A binder for this site on BgtE-5843, a protein of the powdery mildew fungus Blumeria graminis, had two chemically different surfaces to cover. One was a greasy N-terminal helix, rich in leucine and isoleucine. The other was a set of strands and loops in which aromatic and aliphatic side chains lay among charged ones. Burying nonpolar surface is generally favorable, but a polar group buried along with it needs a partner to replace the water it loses.

Target sequence: MRPFQLLSAIAIFLSLETVEAAAYWNCNGTPIPDERARSAARLAFSFVPNTVHGYPSVYRVEYPGVEFGTLRTFPIKNSDESWQGGNVDYYVLANIGLSVMEVFVVEANNKRCTKVAG

Starting binder sequence: NNDDNLTMKEYAKRRKELYKLQKKISKLFEKEIKRLKKSGEDPELYKLYKKLYKLVRKKFKELMKPGSDFTEKKYKEIKKVLEYIIDLLEN

Co-folded model of the target and the binder:
Amino acid sequence: MRPFQLLSAIAIFLSLETVEAAAYWNCNGTPIPDERARSAARLAFSFVPNTVHGYPSVYRVEYPGVEFGTLRTFPIKNSDESWQGGNVDYYVLANIGLSVMEVFVVEANNKRCTKVAG
Amino acid sequence: NNDDNLTMKEYAKRRKELYKLQKKISKLFEKEIKRLKKSGEDPELYKLYKKLYKLVRKKFKELMKPGSDFTEKKYKEIKKVLEYIIDLLEN
Repeated sequence: MRPFQLLSAIAIFLSLETVEAAAYWNCNGTPIPDERARSAARLAFSFVPNTVHGYPSVYRVEYPGVEFGTLRTFPIKNSDESWQGGNVDYYVLANIGLSVMEVFVVEANNKRCTKVAG
Repeated sequence: NNDDNLTMKEYAKRRKELYKLQKKISKLFEKEIKRLKKSGEDPELYKLYKKLYKLVRKKFKELMKPGSDFTEKKYKEIKKVLEYIIDLLEN
């Protein structure tokens, strides 16, 4: 067993940068405020699934590290108002406790937005 | 940066691959810790491996938090280090 090499490899692993708290989400160049994403995530768990123009939608694909069926999506408007129907340009994927929360932009082939720290 | 904007399916695939590696690391760590405990021959190494195992699990959890940077470069960096840790634990 090579404990010095293992310690060195783990030190490299421990040095990798981690995600900071977001001020906003960069969605293919469009800034979506973090609070707006969080508000949509809370709405995803305030309605019975599929009762608001097909939303909230239960995420039915395996998401490792998360219990199946516990993630939902809900659209995000690029405004202070909640989404009430119409085009879906942005959406959140989240669990009820918001320990999982990701933002996606539809126009960029449903690409994940990136966090920008505040 | 266009390289940072993964689809939901691509992002989930990268998470799945990294969780698979972490599961393997966990199994290998538990095997080595059990072997060191049973043999008793190196109690300091036993303590070190227990500590390293806890640190690795905690760091992996932090790296997998929402909004994590999973660019192609970042994903490859994480994957390479996890694979190296696996190799060292196996040999």

All structures and binding effects described here came from computed models of the complex, and none was measured.

The binder was a three-helix miniprotein of 91 residues. Its second and third helices cradled the target helix around target Leu6, Ile10 and Phe13. Its N-terminal loop and the start of its first helix met the strands, where binder Met8 lay against target Tyr59, Tyr91, Leu93 and Phe104, and binder Tyr11 hydrogen-bonded to target Glu102. In each round a script made replacements in the leading binder at that point, called the reference, and the product was compared with it.

Round 1 made the replacement Lys65Ser, and predicted affinity increased. In the loop after the binder's second helix, the lysine had only grazed target Val19, and the serine made no lasting contact. Elsewhere, binder Asn2 gained a hydrogen bond to target Asn28, while contacts with target Thr18 and Ser99 lapsed. Any benefit was probably indirect, perhaps through the shape of the loop. Ser65 was carried into the new reference.

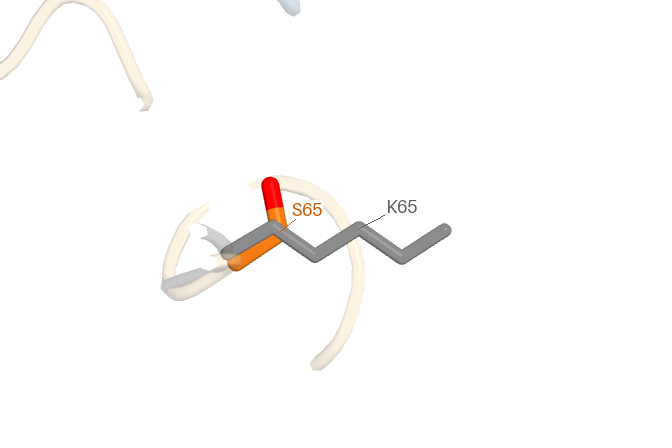
Lys65Ser, with the old side chain gray and the new one orange; target residues are blue in the close-ups, but none is near enough to appear here. The close-ups each come from a single predicted structure, whose polar contacts are dashed; some don't hold up in repeat predictions, and the text doesn't count them.

In round 2, Leu6Lys + Val81Ile underperformed in silico. Binder Leu6 had formed a main-chain hydrogen bond with the backbone of target Arg112, whereas the lysine found no stable partner. In the third helix, Ile81 covered target Ile12 and Phe13 just as valine had. The binder shifted on the target, and its Met8 lost target Phe104. The contacts cast more suspicion on Leu6Lys, although the pair could not settle the matter, and neither replacement was kept.

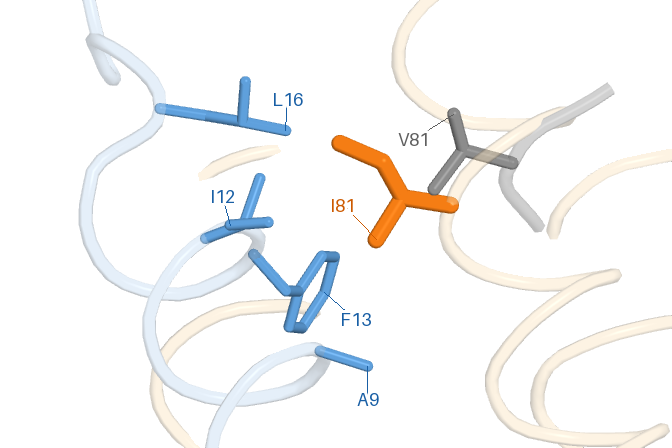
Val81Ile beside target Ala9, Ile12, Phe13 and Leu16.

Ala12Leu, in round 3, was computed to be favorable. The alanine, in the first helix, had merely brushed target Glu62 and Pro64. Leucine reached target Leu71 and Leu93 on the strands, plausibly burying nonpolar surface that a methyl group could not cover. Binder Thr7 also settled against target Lys111, the backbone of binder Asn5 hydrogen-bonded to that lysine, and binder Tyr19 met target Phe68. Leu12 joined Ser65 in the reference.

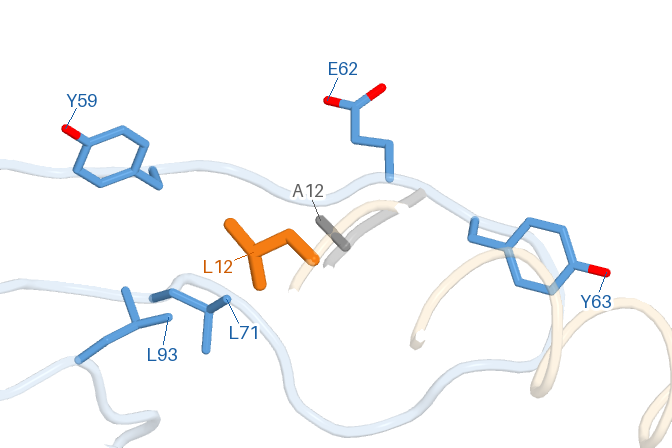
Ala12Leu among target Tyr59, Glu62, Tyr63, Leu71 and Leu93.

Round 4 introduced Arg15Glu + Lys59Phe, and the design was predicted to bind far worse. It could not be placed reliably on the target, so only the old contacts offered clues. Binder Arg15, in the first helix, had been marginal to the interface. Binder Lys59, in the second, had lain along target Phe13, Leu14, Leu16 and Thr18 and hydrogen-bonded to the backbone of target Leu14 and Leu16. A phenyl ring cannot donate such bonds, though the charge reversal may also have mattered. Both replacements were discarded.

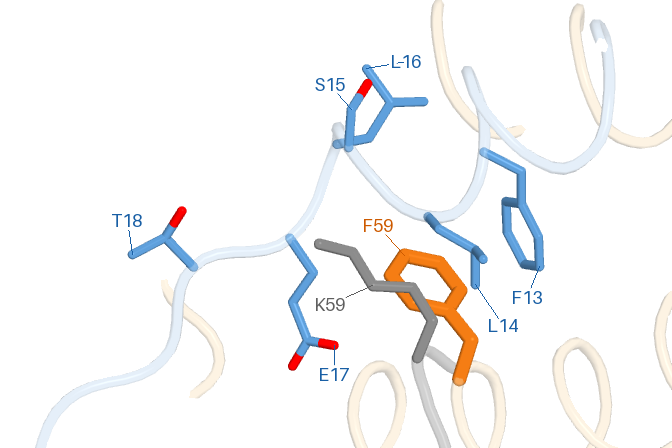
Lys59Phe alongside the target stretch from Phe13 to Thr18.

With Leu6Lys alone in round 5, predicted affinity decreased sharply. The backbone bond to target Arg112 vanished again, and binder Asn5 and Thr7 let go of target Lys111. Lysine has the same main-chain atoms as leucine, so its side chain presumably unsettled the loop, perhaps by bringing positive charge near target Lys111 and Arg112. The reference kept its leucine.

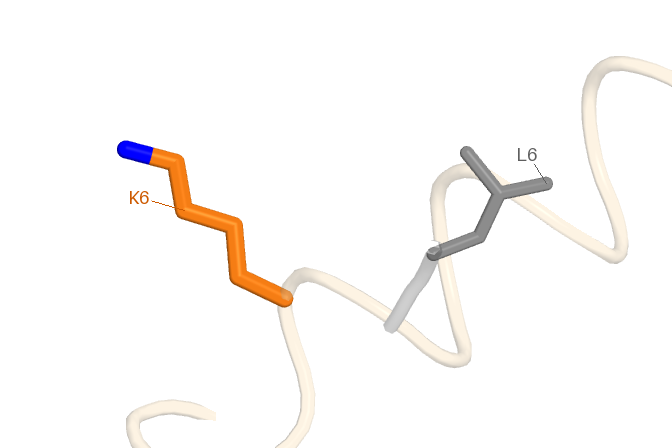
Leu6Lys, with the old binder laid onto the new pose and no target residue close enough to draw.

Round 6 tested Thr7Phe, which was computed to be strongly unfavorable. The threonine, just ahead of the first helix, had rested on target Lys111, but the ring went to target Phe104. The backbone bonds from binder Asn5 and Leu6 to target Lys111 and Arg112 both broke. A new aromatic contact apparently could not pay for dislodging the loop, and Thr7 stayed.

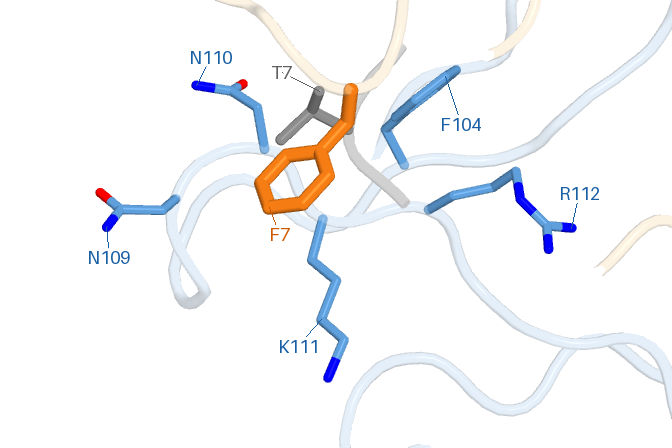
Thr7Phe near target Phe104, Asn109, Asn110, Lys111 and Arg112.

The round 7 design, Phe29Tyr + Glu77Asp, was predicted to bind worse. In the first helix, tyrosine preserved the phenylalanine's contact with target Ile10. In the third, the shorter aspartate no longer reached target Leu16, and nearby binder Lys74 lost its hydrogen bond to the backbone of target Glu17. Either a hydroxyl beside the greasy helix or the shortened acid could have been responsible, and the pair was dropped.

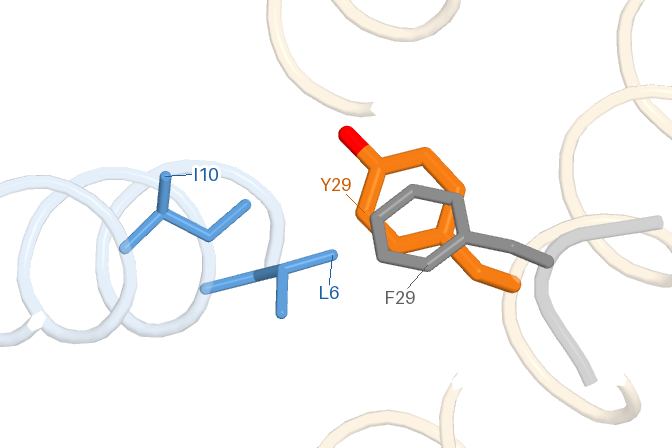
Phe29Tyr next to target Leu6 and Ile10.

Leu12Phe underperformed the reference in silico in round 8. The ring retained the leucine's partners, target Leu71 and Leu93, and added target Tyr59, Val61, Phe68 and Val100. However, target Lys111 lost its hydrogen bond with binder Asn5 and its contact with binder Thr7. The extra bulk may have displaced the neighboring loop, illustrating how a side chain can touch more of a target without improving the overall fit. Leu12 was retained.

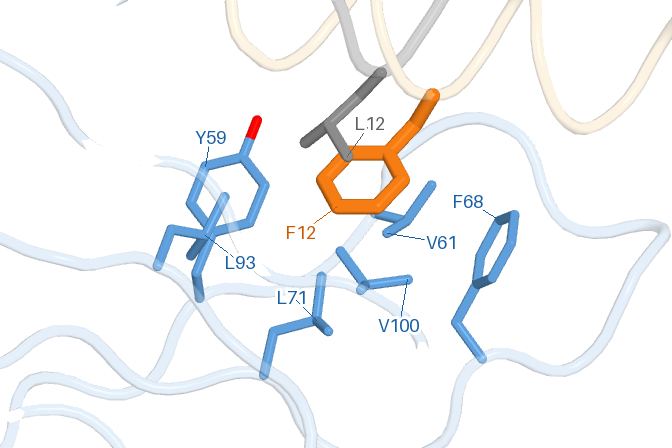
Leu12Phe among target Tyr59, Val61, Phe68, Leu71, Leu93 and Val100.

In round 9, Tyr19His left predicted affinity essentially unchanged. From the first helix, the tyrosine had leaned on a target loop at Tyr63, Val66 and Phe68, while the smaller, more polar histidine only skimmed target Phe68. That so much contact could go at no clear cost suggested that it contributed little. The reference remained as it was.

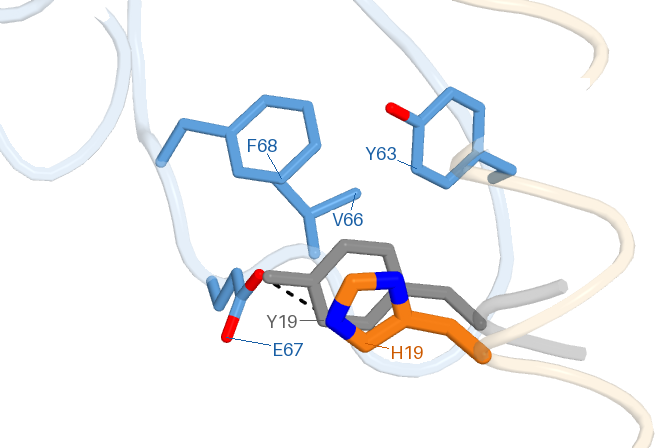
Tyr19His facing target Tyr63, Val66, Glu67 and Phe68.

Round 10 combined Leu12Phe + Pro66Lys, with a large decrease in predicted affinity. Binder Phe12 again spread over the nonpolar patch, with the same losses at target Lys111. Binder Pro66, in the loop after the second helix, had touched target Ser99 and Met101 and bonded through its backbone to target Lys115; the lysine made only glancing contacts. Because the loss exceeded that of Leu12Phe alone, Pro66Lys probably added harm, perhaps by loosening the loop. Neither was adopted.

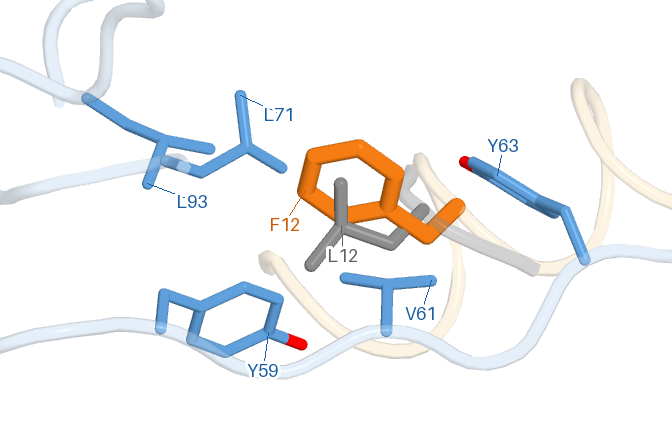
Leu12Phe with target Tyr59, Val61, Tyr63, Leu71 and Leu93.

Leu52Val + Leu63Asp, in round 11, was computed to be highly unfavorable. Both positions lay in the second helix. Binder Val52 still met target Leu7 and Ile10, but Asp63 largely gave up the leucine's hold on target Phe13, Leu16 and Thr18. The adjoining binder loop also lost backbone bonds to target Glu102 and Arg112. A carboxylate is costly to bury against nonpolar groups, making Leu63Asp the likelier cause, though it was not tested alone. The pair was set aside.

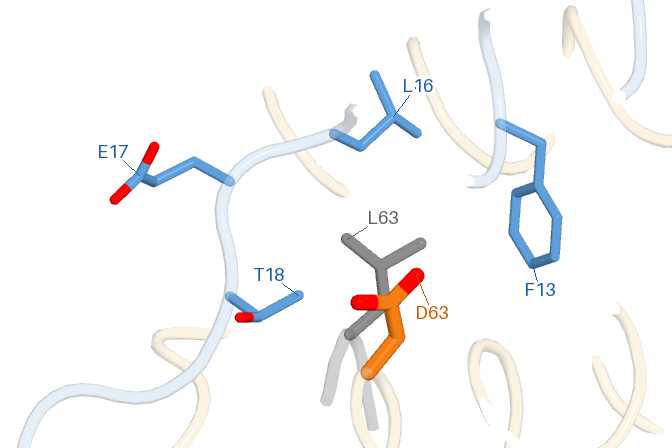
Leu63Asp beside target Phe13, Leu16, Glu17 and Thr18.

Round 12 brought Thr7Leu, and the design was predicted to bind much worse. The leucine left target Lys111 and hovered at the edge of target Asn109 and Asn110. As with phenylalanine, binder Asn5 and Leu6 lost their backbone bonds to the target. Threonine often caps the start of a helix, and losing such a cap would fit both results, as would simple crowding. Thr7 remained in the reference.

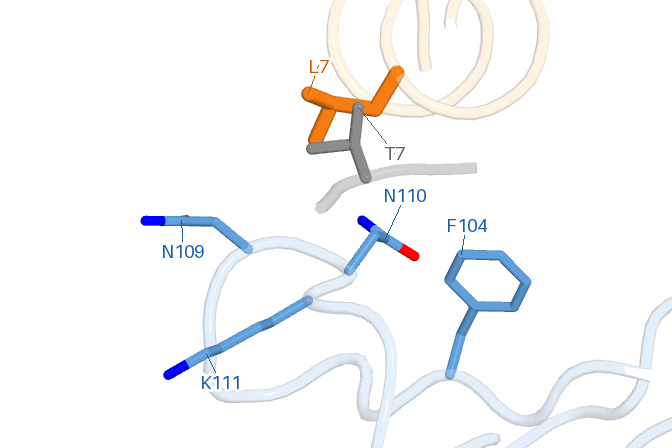
Thr7Leu near target Phe104, Asn109, Asn110 and Lys111.

In round 13, Tyr11Leu underperformed in silico by a wide margin. This first-helix tyrosine had spanned target Leu93, Glu102, Phe104 and Arg112 while hydrogen-bonding to the glutamate. Leucine touched only the two charged residues and had no hydroxyl to offer. Binder Arg15 formed a salt bridge with target Glu102, seemingly an inadequate substitute, and the replacement was rejected.

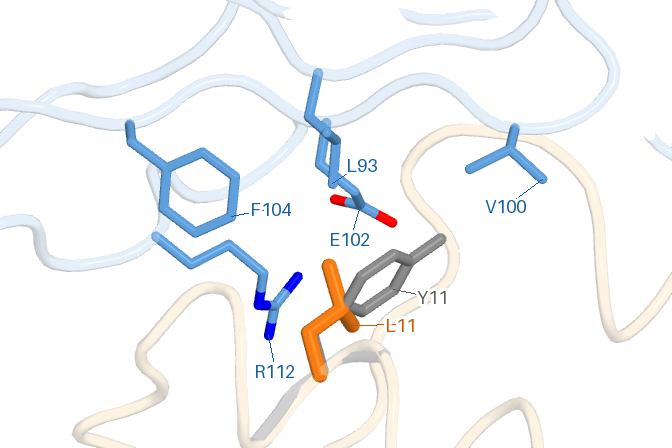
Tyr11Leu among target Leu93, Val100, Glu102, Phe104 and Arg112.

Leu89Phe followed in round 14, and predicted affinity decreased steeply. At the end of the third helix, both side chains lay against target Leu6, and the only loss was the distant bond from binder Asn5 to target Lys111. The contacts did not explain so large an effect. Binder Leu89 was kept.

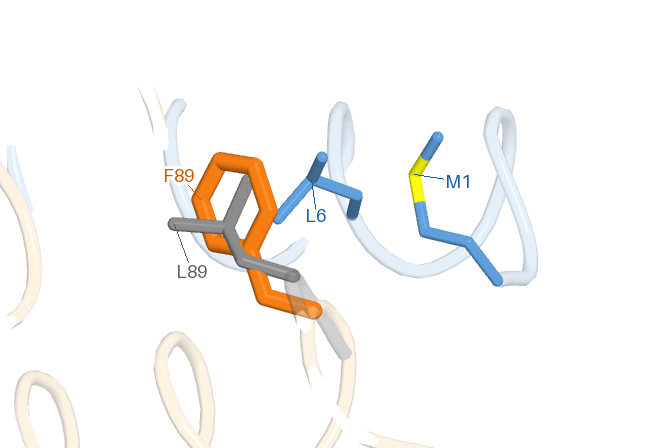
Leu89Phe next to target Met1 and Leu6.

Round 15 made Met8Thr, which was computed to be unfavorable. At the start of the first helix, threonine kept the methionine's contacts with target Tyr59, Leu93 and Phe104 and added a hydrogen bond to target Tyr91. The long, flexible methionine probably filled this mostly nonpolar patch better, and a new hydrogen bond gains little if it merely replaces one to water. The reference kept Met8.

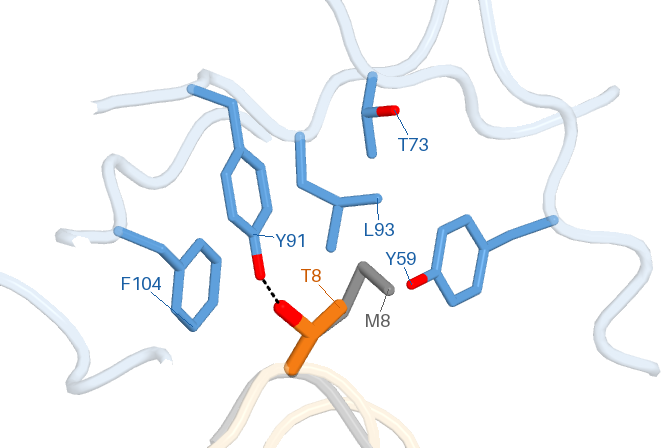
Met8Thr among target Tyr59, Thr73, Tyr91, Leu93 and Phe104.

With Tyr19Trp in round 16, the design was predicted to bind worse. Tryptophan held the tyrosine's partners, target Tyr63, Val66 and Phe68, and reached target Glu67 too. Meanwhile, binder Gly67 and Ser68 lost their backbone bonds to target Glu102 and Arg112. Taken with the histidine result, this suggested that contact here earned little, while extra bulk could disturb other parts of the interface. Binder Tyr19 stayed.

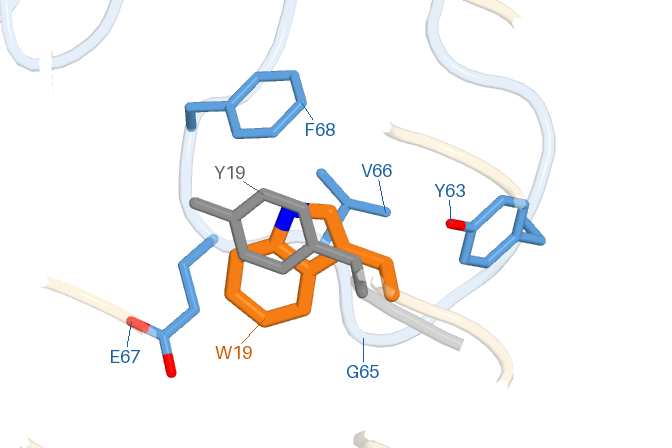
Tyr19Trp facing target Tyr63, Gly65, Val66, Glu67 and Phe68.

Tyr11Asn, in round 17, greatly underperformed in silico. The asparagine scarcely reached target Glu102 and Arg112, and the tyrosine's hydrogen bond and contacts with target Leu93 and Phe104 were gone. Binder Arg15 again paired with the target glutamate. Since neither a nonpolar nor a small polar substitute served, the position appeared to need tyrosine's combination of reach, ring and hydroxyl. The reference was unchanged.

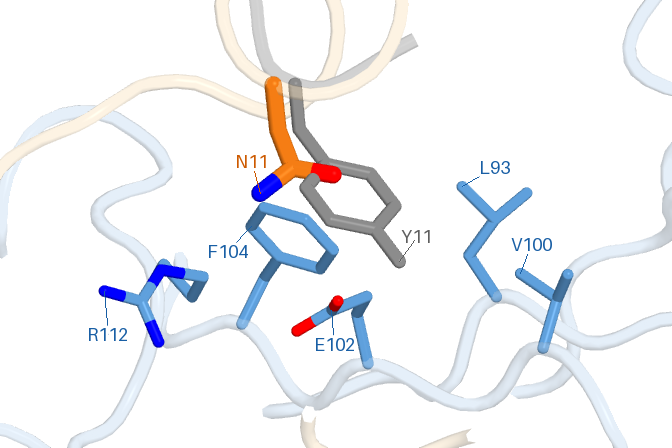
Tyr11Asn with target Leu93, Val100, Glu102, Phe104 and Arg112.

In round 18, Arg14Lys + Glu77Lys outperformed the reference in silico. Neither residue at position 14, in the first helix, engaged the target consistently, and Lys77 gave up the glutamate's contact with target Leu16. The gains lay in a loop, where the backbones of binder Gly67 and Ser68 bonded to target Val19 and Lys115, respectively, although some contact with target Thr18, Met101 and Lys111 lapsed. Aspartate at position 77 had also lost target Leu16, so that loss was an unlikely explanation. The altered charge may have helped the loop resettle, but neither replacement could be credited alone. Both were kept.

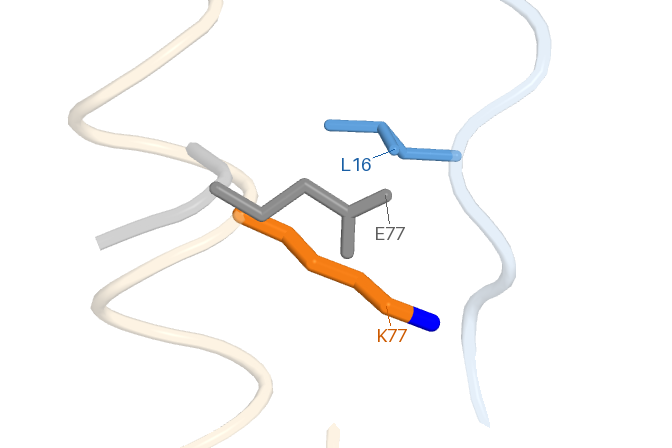
Glu77Lys beside target Leu16.

The best design overall thus carried Ala12Leu + Arg14Lys + Lys65Ser + Glu77Lys. It was predicted to bind far better than the starting binder, and its interface was modelled with confidence.

Final binder sequence: NNDDNLTMKEYLKKRKELYKLQKKISKLFEKEIKRLKKSGEDPELYKLYKKLYKLVRKKFKELMSPGSDFTEKKYKKIKKVLEYIIDLLEN

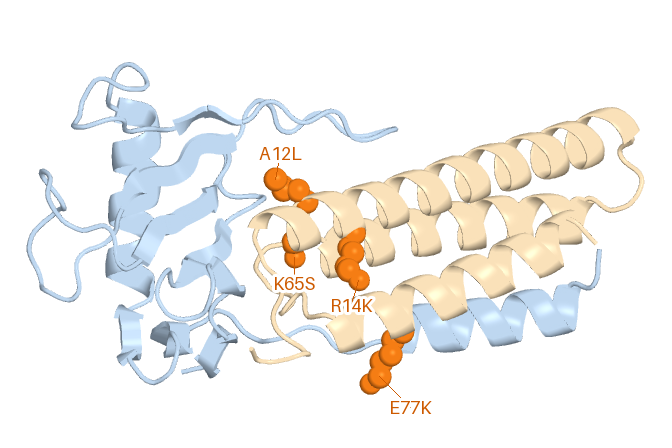
The whole final complex, with the target pale blue, the binder pale orange and the side chains that differ from the start shown as orange spheres.

Along the target helix, the predictions favored a nonpolar cradle for target Leu6, Ile10, Phe13 and Leu14. Binder Phe29, Leu52, Val56, Phe60, Leu63, Val81, Ile85 and Leu89 supplied much of it, and binder Lys59 added hydrogen bonds to the target backbone at the helix end. Of these, only Leu89 was varied alone, with leucine strongly preferred to phenylalanine, so the individual needs of the rest remained less certain.

On the target strands, the predictions favored a long nonpolar methionine at binder position 8, a tyrosine at 11 that could cover target Leu93 and Phe104 while bonding to target Glu102, and a mid-sized leucine at 12 over either alanine or phenylalanine. They also favored binder Leu6 and Thr7, which seemed to hold the loop backbone against target Arg112. In the binder's other contacting loop, serine was preferred to lysine at 65, and proline was probably worth keeping at 66. Binder position 19 accepted tyrosine or histidine, and lysines at 14 and 77 were favorable as a pair.

The changes to avoid in the binder, by the same predictions, were lysine at 6, large nonpolar side chains at 7, a short polar one at 8, smaller ones at 11 and oversized rings at 12, 19 or 89, and probably also an acid at 63 or the loss of the hydrogen-bond donor at 59. Added contact was generally a poor computed bargain when it cost the binder's loops their backbone hydrogen bonds to the target.